# Mutating a nanobody against a PIN domain-containing protein

The starting design is a nanobody (VHH) modelled against a largely helical face of its target, a PIN domain-containing protein from Candidatus Amesbacteria. None of these binders has been made or tested, and all structures and binding effects are predictions.

Target sequence: MNLVVDASVVLAVLLGEKENSKVVLTLAKAESLLSPMIIFYEVLNGLKYGVTRKRLIKEEAGEAWEKFRELGIEMIEQEGEAEAIFELACDRNISVYDAAYIVLAKKFKCQLLSLDKRLAELV

Starting nanobody: EVQLVESGGGLVEAGGSLRLSCVASGLRFSLFTMAWFRQVPGQEREFVSHIGWYNDSTYYADSVKGRFTISRDNAKNAMYLQMNELKPDDTAVYYCAALLLYDGPPARPDEYDFWGQGTQVTVSS

Predicted complex (target, then binder):
């Protein structure tokens, strides 16, 4: 099955957070993983934040980044979807970044896998 | 559907070598610690070796250290066990097992998420 995944789930995998094991197992069984391009920066920012809060050192963040590459997430450009993303963000009072994930999941008619249940429900 | 399929078993003379393979499908292999267990009828499954998901850390049972080498190839969704200097005591069914996001000392058999069907290794004297 195809899944759209957001940075919350990806960071949980990269940091080995077992408390989310049902969600991570769903990711581990997916045939294809899709995300908007913004996930690249969101994962980098999450790793950087972990370093500045001393939850990991830079070497560990580097290893996590290599593991991110190995997940094989296809990052999808959304040039033709800007209007849909903006309208959803305005209608639901959410960021355009969050709306990008929802619009992508609707386009591919697949689940949005997120630790934020509010976002998954908007699909 | 998740599947773990072992291969490479067979009959070999004492002192010989075999290479076991475990190929996974239906899962993102790189997220799993992969392990080999073995079982002789009437006995509990015995830990043989595992290779961690995060940094490929390896553990070996004392009985196989120096003779067996575990490895993995995430691009091929495969784990291997090179078994050298085989002894009759190594005769068993060998099982592949997978445990999500685990990177500690050998886990108990009941903690593993998925199991293969096993491949027979018979070492004759």

Numbering runs sequentially along each chain, without an antibody scheme. In the binder's CDR1 loop, Arg28, Leu31 and Phe32 gather around target Ala28. In CDR2, Trp53 and Tyr54 meet target Lys67, while Leu100, Leu101 and Phe114 of CDR3 cover the patch formed by target Val24 and Leu25.

Each trial mutates the parent sequence, meaning the best design so far.

## p.Tyr54Glu

What does glutamate do in place of binder Tyr54, which rests against target Glu63 and Lys67? Predicted binding is about the same, and the parent sequence stays. Glu54 loses the packing but keeps a backbone hydrogen bond to Lys67, suggesting that the tyrosine ring adds little.

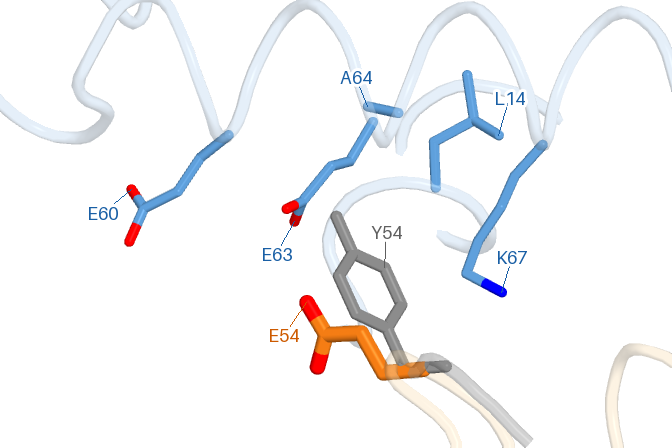
Binder p.Tyr54Glu, with the old side chain gray, the new one orange, and target residues including Glu63 and Lys67 blue. The close-ups each come from a single predicted structure, whose polar contacts are dashed; the description keeps to bonds found in a majority of the models.

## p.Tyr54Lys

What if the same tyrosine, beside target Glu63 and Lys67, becomes lysine? The modelled interface improves, and the mutation is carried forward. Lys54 only grazes target Leu15 and Lys67, while binder Trp53 and Leu101 gain contact with target Gly16. A small shift in pose or attraction to nearby glutamates may be responsible.

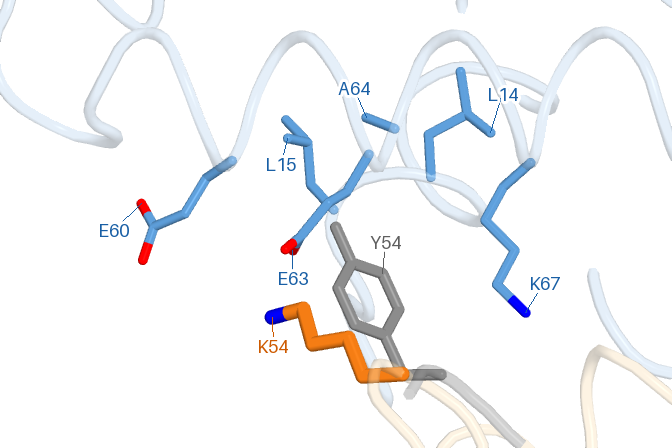
Binder p.Tyr54Lys with target Leu15, Glu60, Glu63 and Lys67.

## p.Lys54Trp and p.Leu101Gln

Binder Lys54 hardly reaches the target, and Leu101 lies against target Gly16 and Val24. How do tryptophan and glutamine fare in their respective places?

The pair comes out ahead in the prediction and joins the parent sequence. Trp54 spreads over target Leu14, Glu63, Ala64 and Lys67, hydrogen-bonding to Glu63 and, through its backbone, to Lys67. Gln101 bonds to the backbone of target Val13, and the Gly16 contacts disappear. Both the broad ring and the new hydrogen bonds could help, but neither mutation is tried alone.

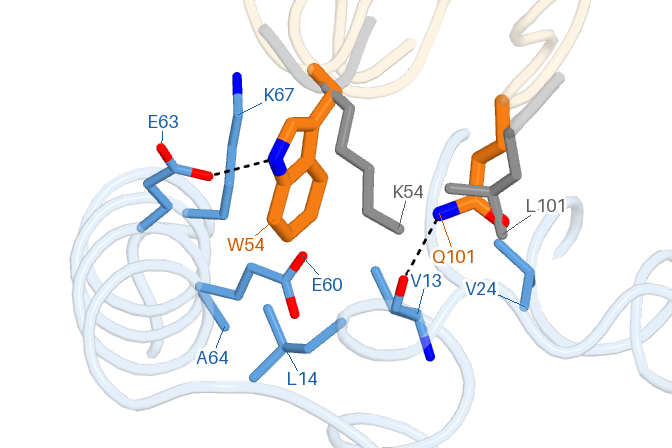
Binder p.Lys54Trp and p.Leu101Gln with target Val13, Val24, Glu63 and Lys67.

## p.Leu27Asp

Binder Leu27 in CDR1 only brushes target Ala28 and Lys29, so what happens when it becomes aspartate? Predicted binding is far weaker, and leucine stays. The variant has no reliable pose. Such light contacts do not explain the loss, although leucine may support the loop's shape.

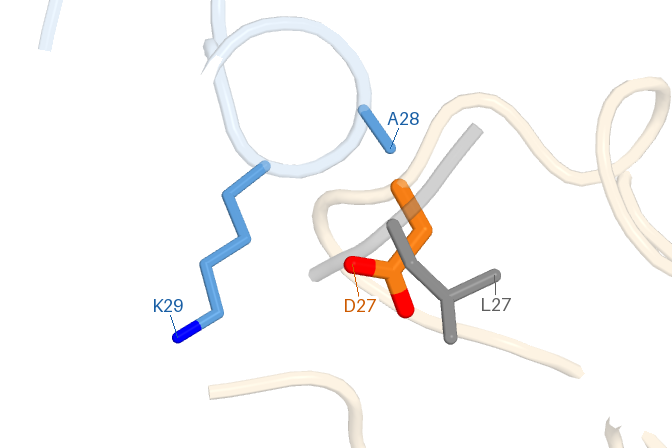
Binder p.Leu27Asp with target Ala28 and Lys29.

## p.Trp53Glu and p.Phe114Trp

Binder Trp53 bonds through its backbone to target Lys67, and Phe114 leans on target Leu25. What follows when they become glutamate and tryptophan?

The modelled interface deteriorates sharply, and neither is kept. Trp114 touches target Lys29 as well as Leu25, but Glu53 holds no stable contact, and binder Trp54 loses target Glu63 and Ala64. Disturbance of CDR2 is a plausible cause, though the two effects cannot be separated.

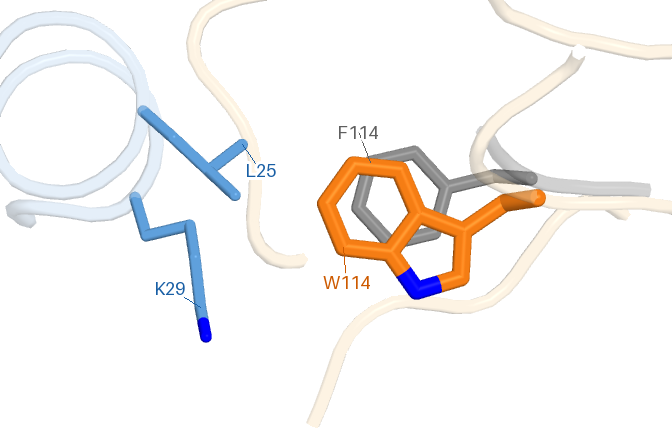
Binder p.Phe114Trp with target Leu25 and Lys29.

## p.Gly26Ser

Does it matter if binder Gly26, which skims target Ala28 and Lys29, becomes serine? The predicted effect is neutral, so glycine remains. Serine touches the same residues just as lightly, and binder Leu100 picks up target Ser21. This edge of the interface seems to tolerate a small side chain.

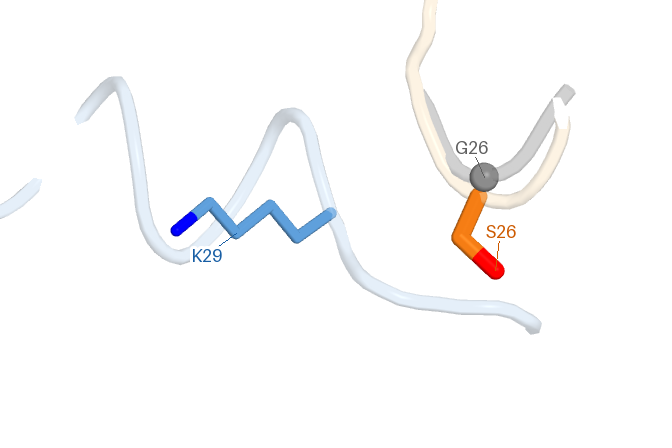
Binder p.Gly26Ser beside target Lys29.

## p.Leu100Phe

How does phenylalanine compare with binder Leu100, which sits on target Val24 and Leu25? It comes out far behind in the prediction and is dropped. No dependable pose emerges, possibly because a rigid, flat ring fits this helix less well than branched leucine.

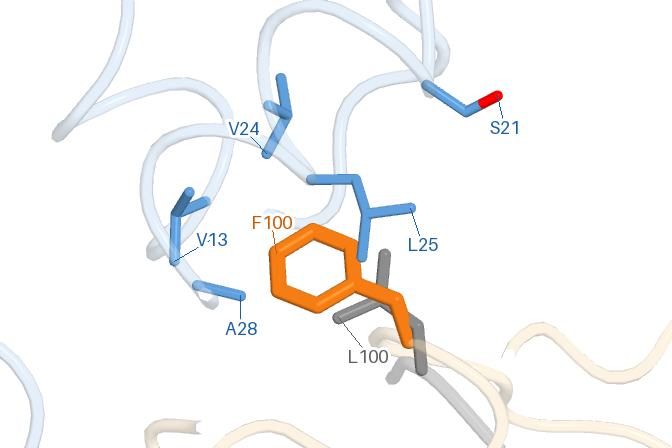
Binder p.Leu100Phe with target Ser21, Val24 and Leu25.

## p.Leu100Tyr

And if tyrosine takes that leucine's place against target Val24 and Leu25? The predicted effect is strongly negative, leaving the parent sequence unchanged. The pose is again uncertain, which suggests that a hydroxyl group does not make up for an ill-fitting ring.

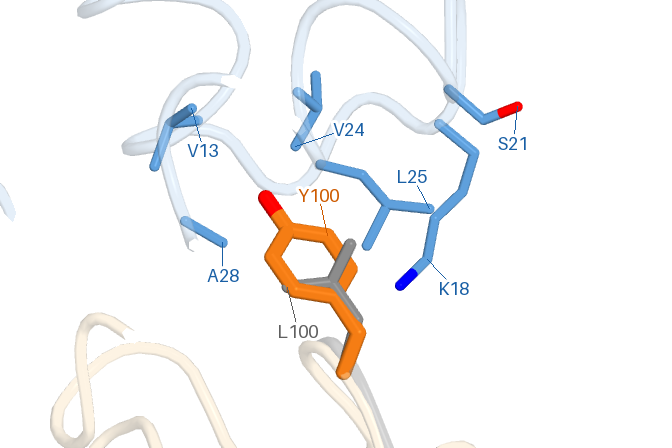
Binder p.Leu100Tyr with target Lys18, Ser21, Val24 and Leu25.

## p.Leu31Asp

Binder Leu31 nestles against target Ala28 and Leu71. What does aspartate do here? Predicted binding is much weaker, and the mutation is discarded. The variant cannot be placed with confidence. Burying a charge against these nonpolar residues would probably cost hydration while giving up hydrophobic contact.

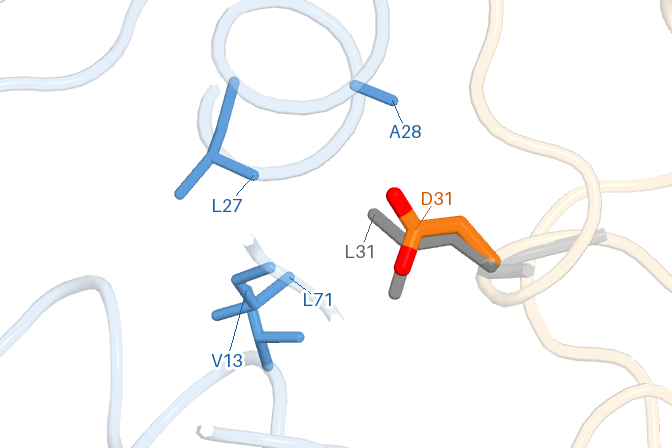
Binder p.Leu31Asp, laid onto the parent sequence's pose, with target Val13, Leu27, Ala28 and Leu71.

## p.Ser30Met

What comes of putting methionine at binder Ser30, which scarcely meets target Lys67 and Glu70? Predicted binding is stronger, and Met30 enters the parent sequence. It lies against target Lys67, Glu70 and Leu71. Binder framework residue Asn74 gains a hydrogen bond to Glu70, while binder Arg28 loses one to the backbone of target Leu27. The long, flexible side chain probably reaches nonpolar surface that serine cannot, including the carbon stems of the charged residues.

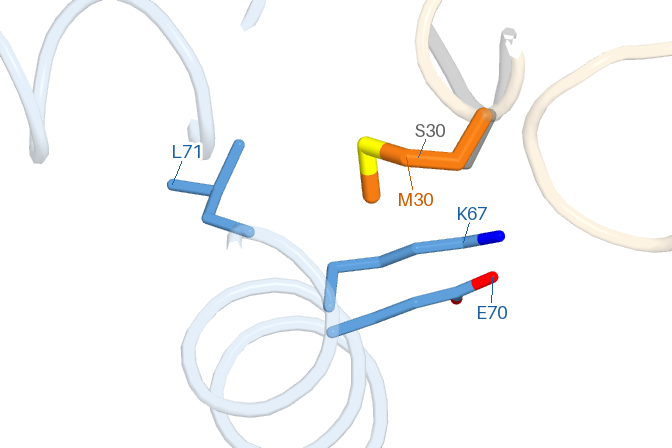
Binder p.Ser30Met with target Lys67, Glu70 and Leu71.

## p.Leu100Gly

What if binder Leu100, on target Val24 and Leu25, is trimmed to glycine? The modelled interface deteriorates greatly, so leucine is retained. Gly100 makes no lasting contact, although binder Leu31 and Gln101 gain packing on target Leu27 and Val13, respectively. Together with the aromatic trials, this points to a need for a medium-sized aliphatic side chain.

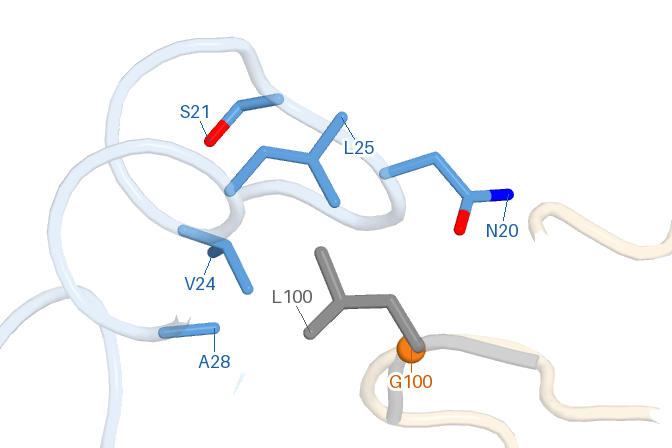
Binder p.Leu100Gly with target Ser21, Val24 and Leu25.

## p.Met30Ile

Binder Met30 spans target Lys67, Glu70 and Leu71. How does isoleucine compare? It comes out behind in the prediction and is not adopted. Ile30 touches only Glu70, and binder Asn74 loses its bond to that residue. Hydrophobicity alone seems insufficient, since the shorter, branched side chain lacks methionine's reach.

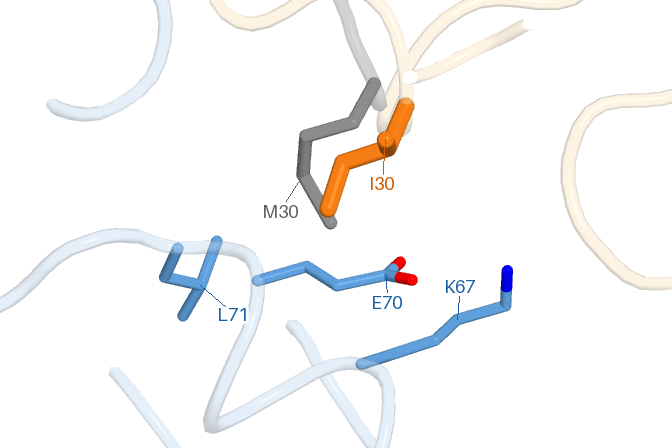
Binder p.Met30Ile with target Lys67, Glu70 and Leu71.

## p.Met30Lys and p.Trp54Tyr

Binder Met30 covers target Lys67, Glu70 and Leu71, while Trp54 covers target Glu63, Ala64 and Lys67. What happens with lysine at 30 and tyrosine at 54?

The predicted effect is heavily negative, and the parent sequence stands. Lys30 touches Glu70 and bonds to its backbone but loses Lys67 and Leu71. Tyr54 keeps the hydrogen bonds yet packs only against Lys67. Binder Trp53 and Asn74 also lose their bonds to the target. Reduced packing may explain the result, with each mutation's share unknown.

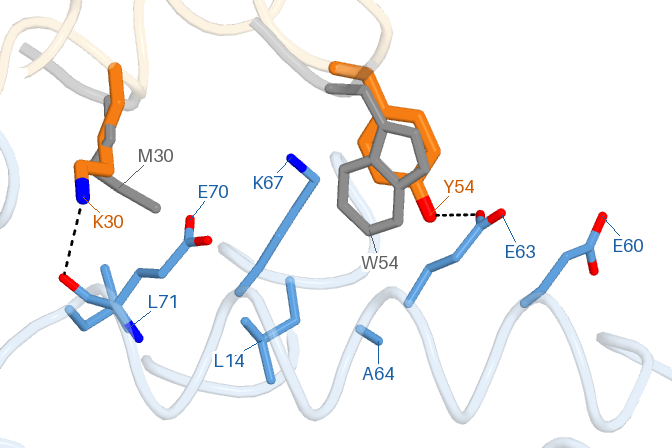
Binder p.Met30Lys and p.Trp54Tyr with target Glu63, Lys67, Glu70 and Leu71.

## p.Asp56Gly

Binder Asp56 in CDR2 has no persistent target contact. What does glycine do in its place? The variant comes out about level in the prediction, and aspartate stays. Gly56 also makes no stable contact, so the side chain appears to matter little to the interface.

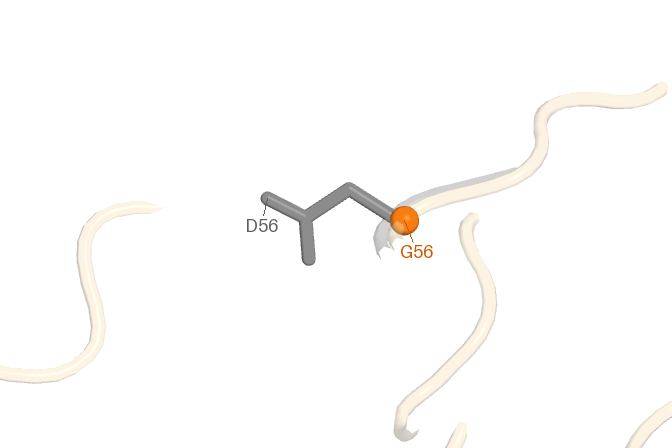
Binder p.Asp56Gly, with no target residue close enough to draw.

## p.Met30Ser and p.Trp54Leu

What if binder Met30 returns to serine and Trp54 becomes leucine, changing two residues that line the target helix from Glu63 to Leu71?

Predicted binding is far weaker, and both mutations are set aside. Ser30 makes a backbone hydrogen bond to target Lys67, which Leu54 merely grazes. Binder Leu31 and Trp53 gain packing on target Val13 and Lys67, respectively. The smaller side chains probably leave too much of the helix uncovered, though neither can be blamed alone.

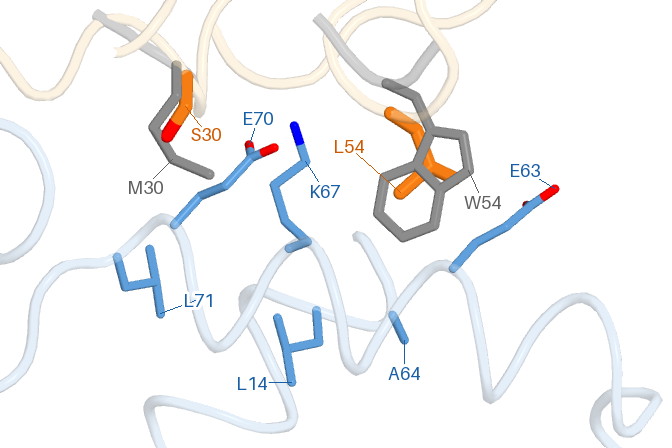
Binder p.Met30Ser and p.Trp54Leu with target Glu63, Ala64, Lys67 and Leu71.

## p.Pro105Glu

What is the effect of glutamate at binder Pro105, a CDR3 residue with no settled target contact? The modelled interface is essentially unchanged, and proline remains. Glu105 finds no steady partner either, presumably because it lies outside the binding surface.

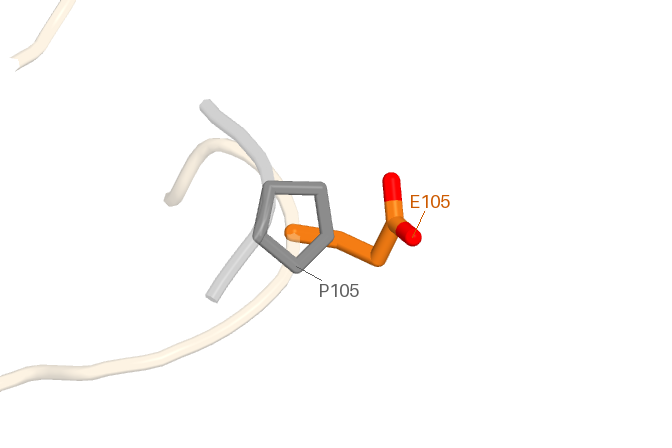
Binder p.Pro105Glu, with no target residue near enough to show.

## The design with p.Ser30Met, p.Tyr54Trp and p.Leu101Gln

The best design overall carries these three mutations. It comes out far ahead of the start in the prediction, with a confidently modelled interface.

Final nanobody: EVQLVESGGGLVEAGGSLRLSCVASGLRFMLFTMAWFRQVPGQEREFVSHIGWWNDSTYYADSVKGRFTISRDNAKNAMYLQMNELKPDDTAVYYCAALLQYDGPPARPDEYDFWGQGTQVTVSS

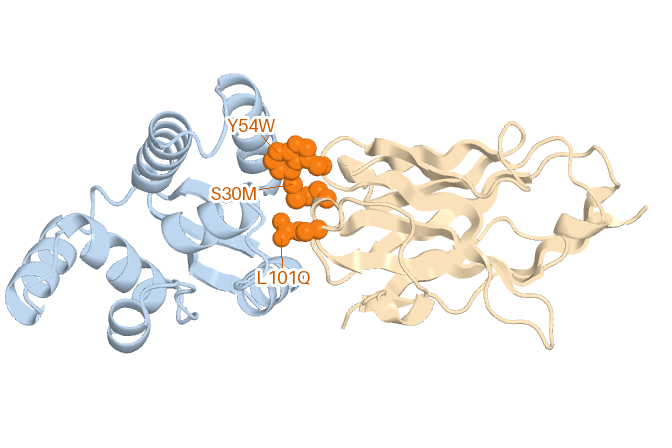
The whole final complex, with the target pale blue, the binder pale orange, and the side chains that differ from the start as orange spheres.

## What does this target want from a binder?

The predictions favor broad coverage of the target helix from Glu63 to Leu71. Binder position 30 does best with long, flexible methionine. Position 54 appears to suit tryptophan, which both packs and hydrogen-bonds, although its gain is seen only together with Gln101, whose polar side chain can reach the backbone of target Val13.

On the target's nonpolar patches, the predictions favor leucine at binder position 100, against Val24 and Leu25, and at position 31, against Ala28 and Leu71. Binder Arg28 and Phe32 also hold target Ala28, but no trial varies them.

The models argue against aromatic rings or glycine at binder position 100, aspartate at 27 or 31, and isoleucine at 30. They also disfavor the paired replacements tried for Met30 and Trp54, and for Trp53 and Phe114. The mutations tried at peripheral positions 26, 56 and 105 leave predicted binding about where it was.